# Fitting a nanobody to a helix-turn-helix regulator

A phenylalanine sits in a helix near the C-terminus of the target, a helix-turn-helix transcriptional regulator. Its ring lies among valines and isoleucines, with a glutamate and a lysine close by, and the starting nanobody is modelled across this mixed surface. Every structure and outcome here is computed, not measured.

Target sequence: MIAVNKLKGKIAEQGMNMTTFAKSIDLDYSSLYRRLEGQVSFTVSDVKKITKVLHLENEDIVNIFFAKEIA

Starting nanobody: QVQLQESGGGLVQAGGSLRLSCVASGRTVEDLVMVWFRQAPGKERKFVAAIALTVTHYAESVKGRFTISRDNAKNTVHLQMNSLKPEDTAVYYCHSHEYGLREEYWGKGTQVTVSS

Folding the sequences together gives this model.
Amino acid sequence: MIAVNKLKGKIAEQGMNMTTFAKSIDLDYSSLYRRLEGQVSFTVSDVKKITKVLHLENEDIVNIFFAKEIA
Amino acid sequence: QVQLQESGGGLVQAGGSLRLSCVASGRTVEDLVMVWFRQAPGKERKFVAAIALTVTHYAESVKGRFTISRDNAKNTVHLQMNSLKPEDTAVYYCHSHEYGLREEYWGKGTQVTVSS
């Protein structure tokens, strides 16, 4: 499970809404929403695109995608 | 559908080294968050190290002594443990999950015992 609110914060920092963000990572809105709800996993390709689009650093990746493991 | 099997545990003297392996089946380790946890007798399970994509992360107590790595050809994750201390004595568990999914996968653990 990912830290959805932290991811949304990064999206907002880049001036994007969820529809624009979905397009930037080659997803439609409903596909992104299902991933955020935990119905479908993000692929490695998805995570790589997210990292690039949002300019995530290693700390951001840990806090968004690994937070449960290290808490 | 993901199965994890740990190996490489054993008895070692303080200051020694061990190399743990976790072989995955059902999924490619490159596509997963792979984590080592450990549990000492009577204690809660604690995070040791994780690897995902190109990112590694370590518990402070093992930083500089342990190294996590991934061998994609063998679908295996390793934990190289150097400068072992009696405090490192625990059952070591391999753990994985997919990005954003609720499902978690656990191995059955491998015992590491470090004698003084």

Residues are numbered sequentially along each chain, without an antibody numbering scheme. The phenylalanine is target Phe66, and the nanobody meets the site with its binding loops, CDR1, CDR2 and CDR3, and part of its framework. Each trial edits the current lead, the best design so far, and is compared with it.

## Around target Glu69

In trial 1, the binder is modified through V33L, and its predicted affinity holds steady. Val33, in CDR1, rests against target Phe66, and the longer leucine also reaches target Glu69. However, binder Val35, Glu98 and Tyr99 lose their packing against target Glu69, Ser41 and Phe65, respectively. The gain and losses may cancel, and the starting design remains the current lead.

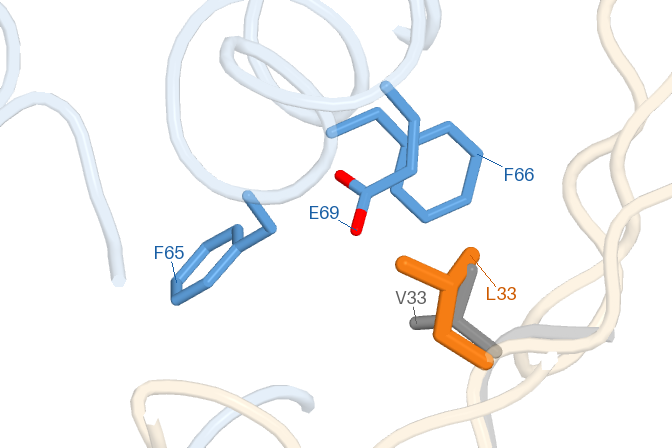
V33L beside target Phe65, Phe66 and Glu69, with the old side chain in gray, the new one in orange and the target residues in blue. Dashes in these pictures mark polar contacts in a single prediction; the text counts only contacts that most of the models share.

Incorporating H95R in trial 2 is predicted to leave affinity about the same. An arginine at the base of CDR3 could in principle pair with target Glu69, but like the histidine it only grazes that residue. No salt bridge forms, some packing elsewhere is lost, and the edit is dropped.

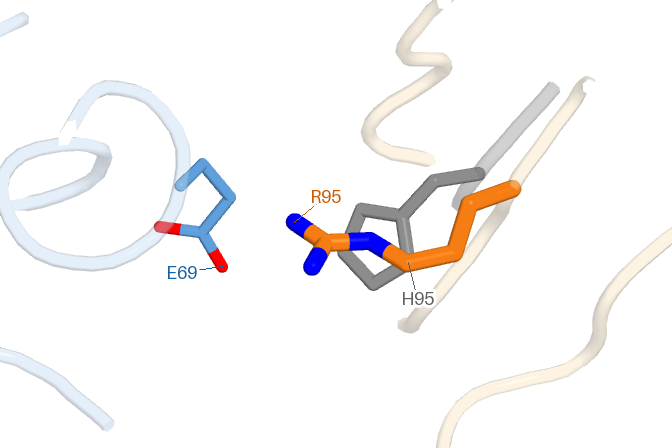
H95R beside target Glu69.

## CDR3 and the target's chain ends

For the Y99K variant of trial 3, predicted affinity falls sharply relative to the current lead. Binder Tyr99 makes a backbone-to-backbone hydrogen bond with target Phe42 and lies against Phe42, Val47 and Phe65. The lysine variant cannot be placed reliably, so its contacts are unknown. A charged, flexible chain probably suits this nonpolar patch poorly, and the tyrosine stays.

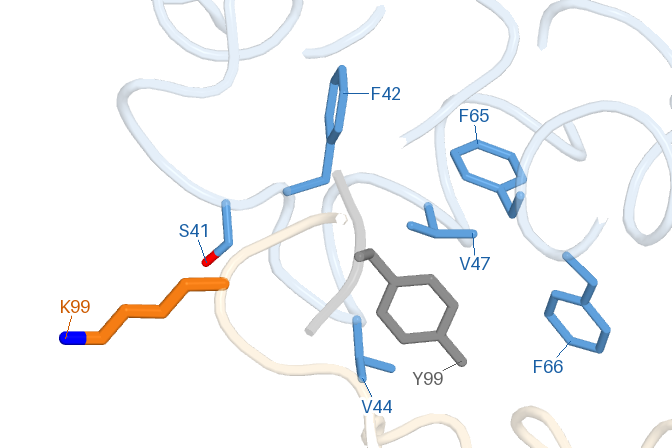
Y99K laid onto the earlier design's pose, with target Phe42, Val47 and Phe65 among the residues drawn.

The edit in trial 4 is L101Y, and the binder's modelled hold on the target becomes tighter. The leucine touches target Val40 and Ser41, whereas the tyrosine lies against Met1, Ile2, Lys68 and Glu69, where the ends of the target chain meet. It also hydrogen-bonds to target Glu69 and the backbone of Phe65 and Lys68. A ring bearing a hydroxyl plausibly suits this partly polar spot, and the variant becomes the current lead.

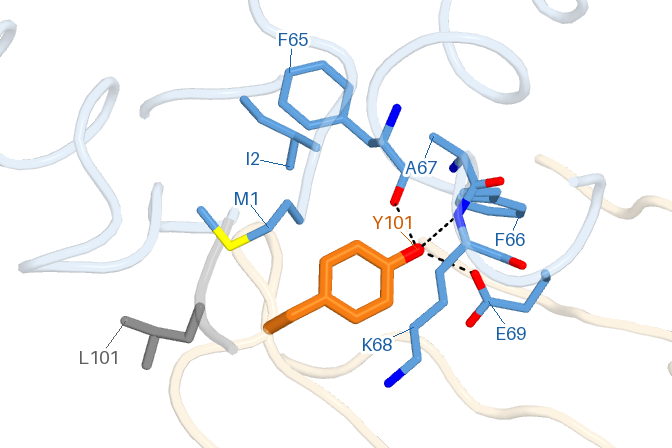
L101Y with target Met1, Ile2 and the stretch from Phe65 to Glu69.

Introduced in trial 5, Y101W is a setback for predicted binding. Tryptophan stays in the same area and keeps the bond to the target's Phe65 backbone, but loses the Ile2 contact and the hydrogen bonds to Lys68 and Glu69. Binder Tyr99 also loses its backbone bond with target Phe42. The larger ring, lacking a hydroxyl, seems to fit less well, so Tyr101 is retained.

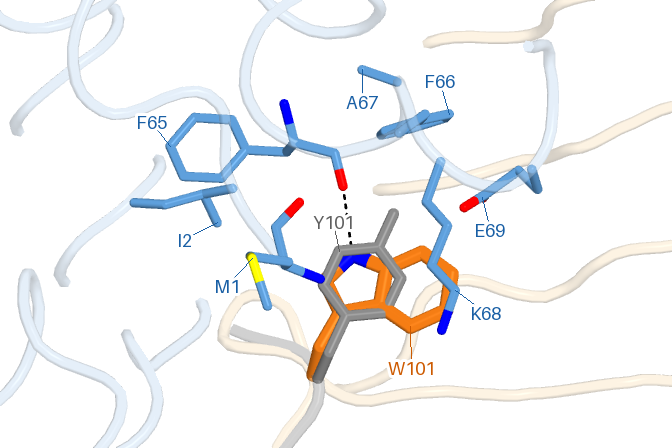
Y101W with target Met1, Ile2, Phe65, Lys68 and Glu69.

## The patch around target Phe65 and Phe66

Trial 6 tests A50W, and computed affinity is far lower than the current lead's. Ala50, in CDR2, sets its methyl group against target Phe66. The variant yields no dependable model of the complex, perhaps because an indole cannot fit where the surfaces approach so closely. The alanine is kept.

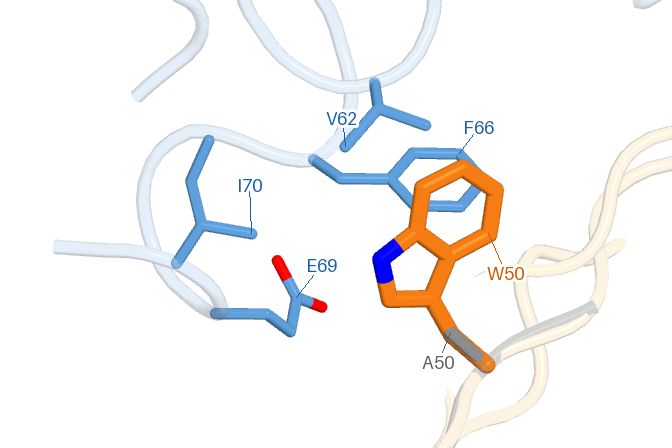
A50W laid onto the earlier design's pose, with target Val62, Phe66, Glu69 and Ile70.

In trial 7, the binder is modified through L32Y+H97S+Y99F+Y101G, and its predicted affinity rises. Position 32, in CDR1, has no lasting target contact before or after. In CDR3, Ser97 keeps the histidine's hydrogen bond to target Glu69 without its packing. Phe99 lacks the backbone bond to target Phe42 but extends its contacts to target Thr43 and Phe66. Gly101 gives up the tyrosine's network and merely brushes target Met1.

Elsewhere, binder Val33 shifts from target Phe66 to Glu69, while binder Val55 reaches Phe66 and framework Phe47 regains target Ile70. No single edit can take the credit, although Tyr101 is evidently dispensable in this combination. All four edits are carried forward.

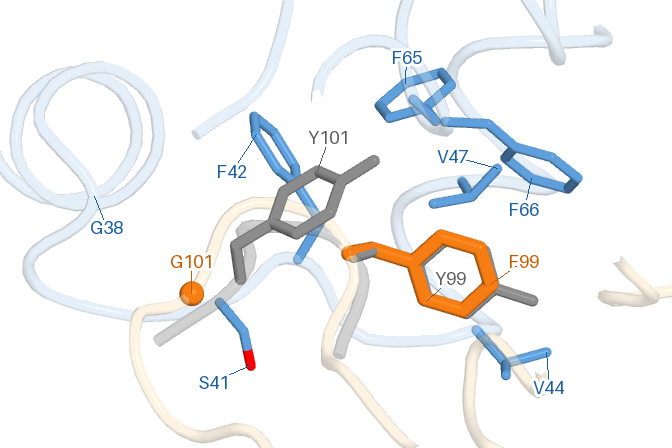
Y99F+Y101G with target Ser41, Phe42, Val44, Val47, Phe65 and Phe66.

Incorporating A52W in trial 8 is expected to reduce affinity. Ala52, in CDR2, touches target Phe66, and tryptophan adds target Ile61 and Val62. Among the accompanying shifts, binder Leu53 loses target Val47, and binder Val33 and Val35 lose Glu69. The large ring may gain its contacts at its neighbours' expense, and the edit is dropped.

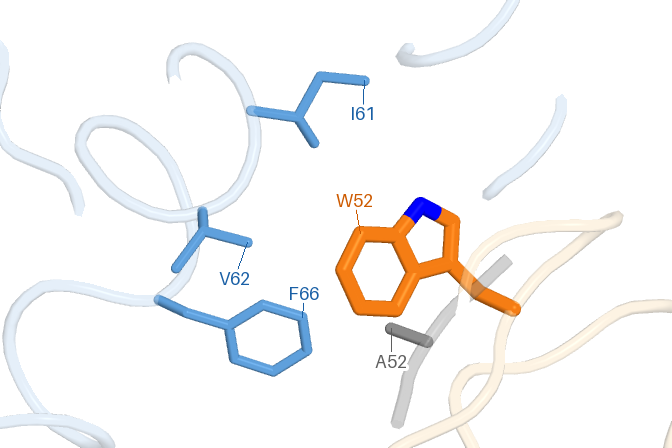
A52W with target Ile61, Val62 and Phe66.

## Along the target loop at Ser41

For the D31N+L53G+E98D+R102Q variant of trial 9, predicted affinity falls steeply. Binder residue 31 only skims target Val44 in either form. In CDR3, Asp98 adds a hydrogen bond to target Ser41, and Gln102 stays at the margin, as the arginine does. The clearest loss is in CDR2, where Leu53 covers target Val44, Val47 and Lys48 but glycine hardly reaches Val44. That lost nonpolar contact may contribute, though the edits are not separated here. None is kept.

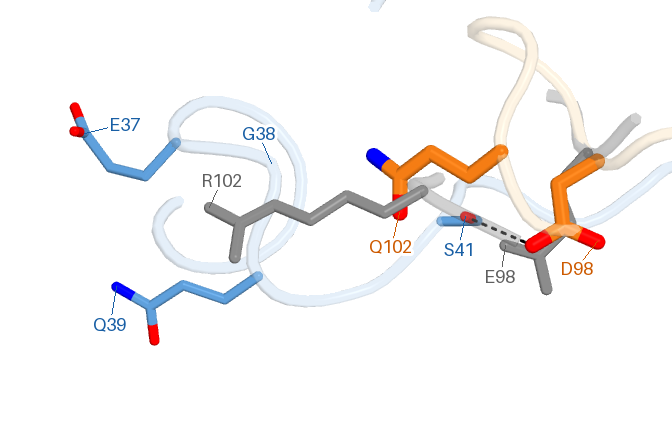
E98D+R102Q with target Glu37, Gly38, Gln39 and Ser41.

The edit in trial 10 is R102G alone, and the modelled hold becomes much looser. Binder Arg102 has only glancing contact with target Gly38 and Gln39, and glycine even gains a backbone hydrogen bond to target Ser41. The contacts do not explain so large a drop, although lost charge or a more flexible CDR3 might. The arginine stays, and the result cautions against blaming trial 9 on L53G alone.

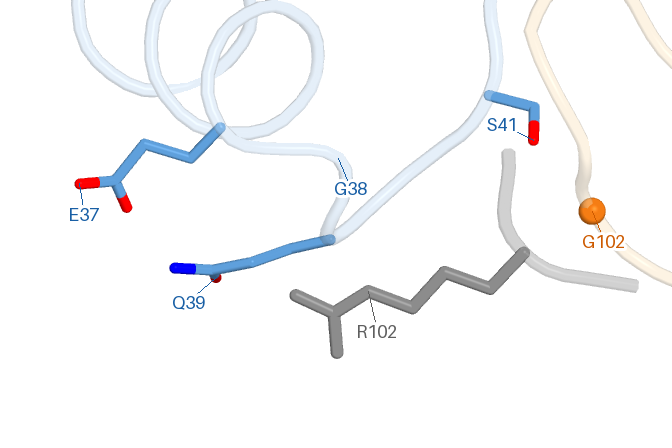
R102G with target Glu37, Gly38, Gln39 and Ser41.

## Facing the target's aromatic rings

Introduced in trial 11, F99Y is neutral for predicted binding. Tyrosine restores the backbone bond with target Phe42 and keeps contact with Val44 and Val47, but gives up Thr43, Phe65 and Phe66. Either ring appears to serve at this CDR3 position, and the current lead keeps Phe99.

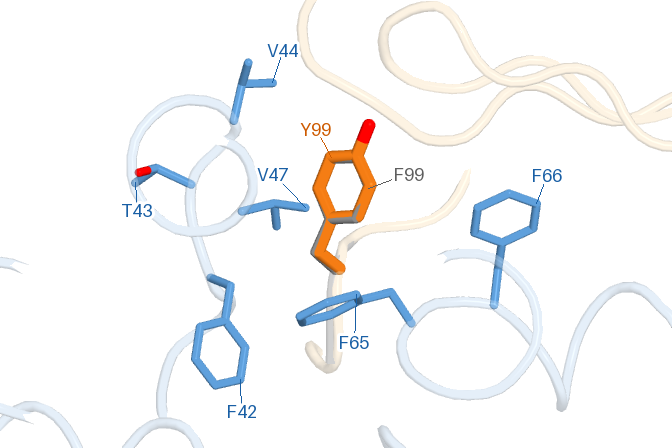
F99Y with target Phe42, Thr43, Val44, Val47, Phe65 and Phe66.

Trial 12 tests A52S, and computed affinity is much lower. Serine still touches target Phe66, and binder Arg102 gains a hydrogen bond to target Ser41, so the contacts leave the loss unexplained. One possibility is the cost of burying a hydroxyl against a nonpolar ring. Together with A52W, this suggests that position 52 prefers a side chain both small and nonpolar. Ala52 remains.

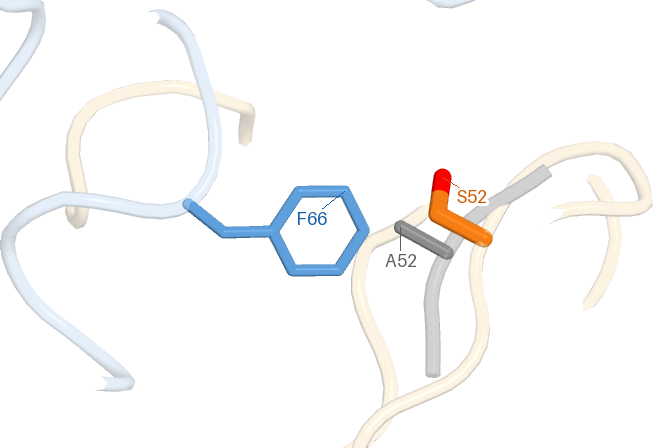
A52S beside target Phe66.

In trial 13, the binder is again modified through V33L, and its predicted affinity rises. In the current lead, Val33 touches target Glu69 but no longer Phe66. Leucine spans both, as in trial 1, but now costs no contacts elsewhere. The changed surroundings probably account for the different result, and this variant becomes the current lead.

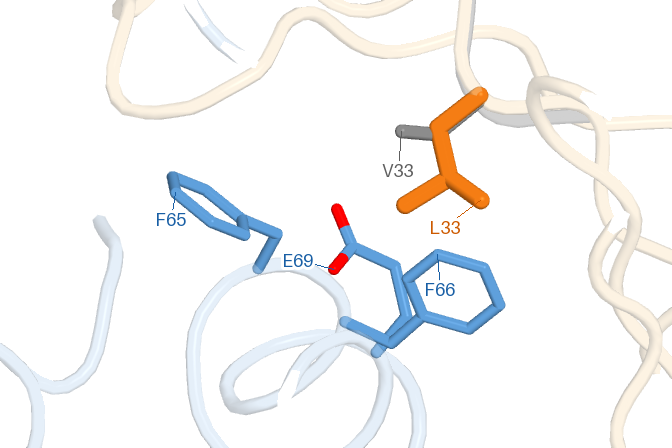
V33L with target Phe65, Phe66 and Glu69.

## CDR2 along the target's helical face

Incorporating A50K+I51V+A52R+R102G in trial 14 is predicted to reduce affinity greatly. In the current lead, binder Ala50 and Ala52 sit against target Phe66, Ile51 scarcely meets it, and Arg102 hydrogen-bonds to the backbone of target Gly38. The variant's placement is too uncertain to give contacts. Long, charged side chains beside Phe66 are a plausible cause, but R102G is already damaging alone in trial 10. The set is discarded.

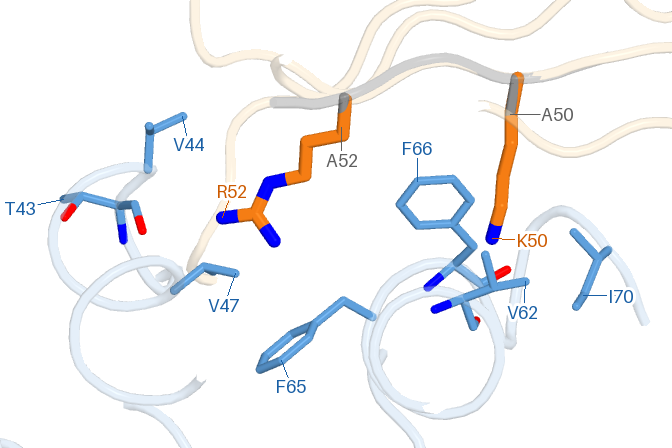
A50K+A52R laid onto the earlier design's pose, with target Val44, Val47, Val62, Phe65, Phe66 and Ile70.

For the A52I+V55L+H57Y+H95Y variant of trial 15, predicted affinity falls far below the current lead's. Binder Ile52 still meets target Phe66, but Leu55 and Tyr57 both lose it, with Tyr57 reaching target Glu59 instead. Binder Tyr95 settles against target Glu69, which loses its contact with binder Val35 and its hydrogen bond with Ser97. New backbone hydrogen bonds from binder Gly100 and Gly101 do not compensate. The combined bulk may disturb a close fit, and none of the edits is kept.

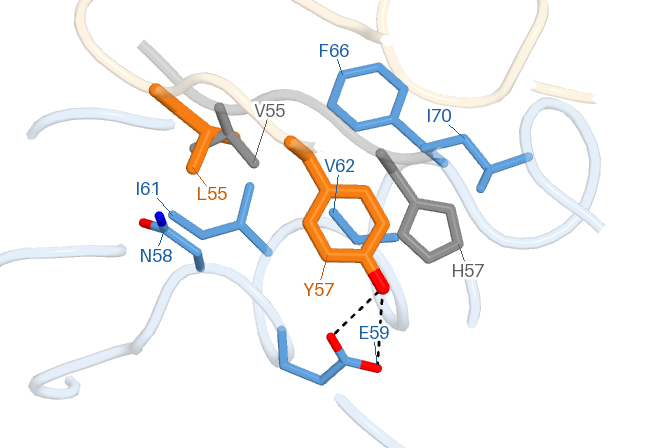
V55L+H57Y with target Asn58, Glu59, Ile61, Val62, Phe66 and Ile70.

The edit in trial 16 is V55T, and the modelled hold becomes looser. Binder Val55 lies against target Asn58, Ile61 and Phe66. Threonine, similar in shape, keeps Ile61 and Phe66 but exchanges packing against Asn58 for a hydrogen bond. That bond may not repay the cost of removing a hydroxyl from water, and the valine stays.

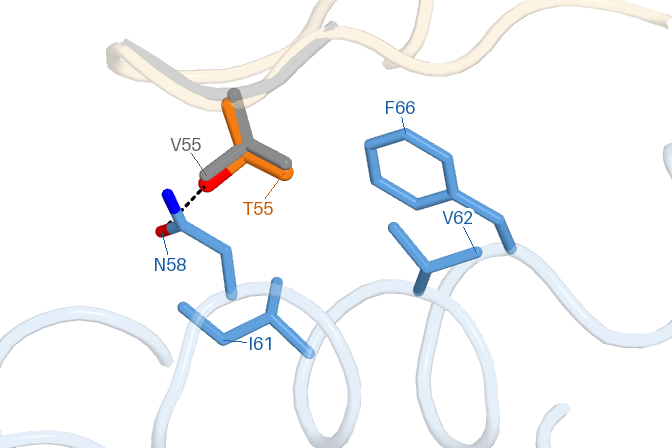
V55T with target Asn58, Ile61, Val62 and Phe66.

## The interface as a whole

The best design overall comes from trial 13. It differs from the start by L32Y+V33L+H97S+Y99F+L101G and is predicted to bind far better, with a confidently modelled interface.

Final sequence: QVQLQESGGGLVQAGGSLRLSCVASGRTVEDYLMVWFRQAPGKERKFVAAIALTVTHYAESVKGRFTISRDNAKNTVHLQMNSLKPEDTAVYYCHSSEFGGREEYWGKGTQVTVSS

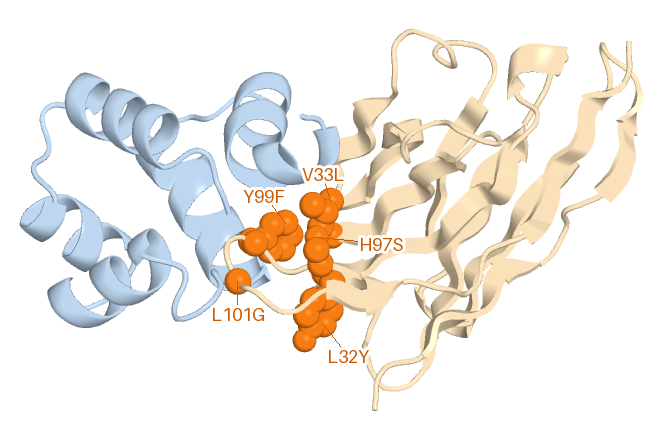
The whole final complex, with the target in pale blue, the binder in pale orange and the side chains that differ from the start as orange spheres.

The predictions favor a close, mostly nonpolar fit around target Phe66, made by alanines at binder positions 50 and 52, leucine at 33, valine at 55 and histidine at 57. Beside it, they favor binder Leu53 over target Val44 and Val47, and phenylalanine or tyrosine at 99 against target Phe42.

At the polar edge, the favored design surrounds target Glu69 with binder Leu33, Val35 and Phe37 and a hydrogen bond from Ser97. It also keeps binder Arg102 by the backbone of target Gly38, and binder Glu104 in a salt bridge with target Lys68. Position 101 can hold tyrosine or, with accompanying edits, glycine.

The predictions disfavor bulk at binder positions 50 and 52, a hydroxyl at 52 or 55, lysine at 99, tryptophan in place of tyrosine at 101, and glycine at 102.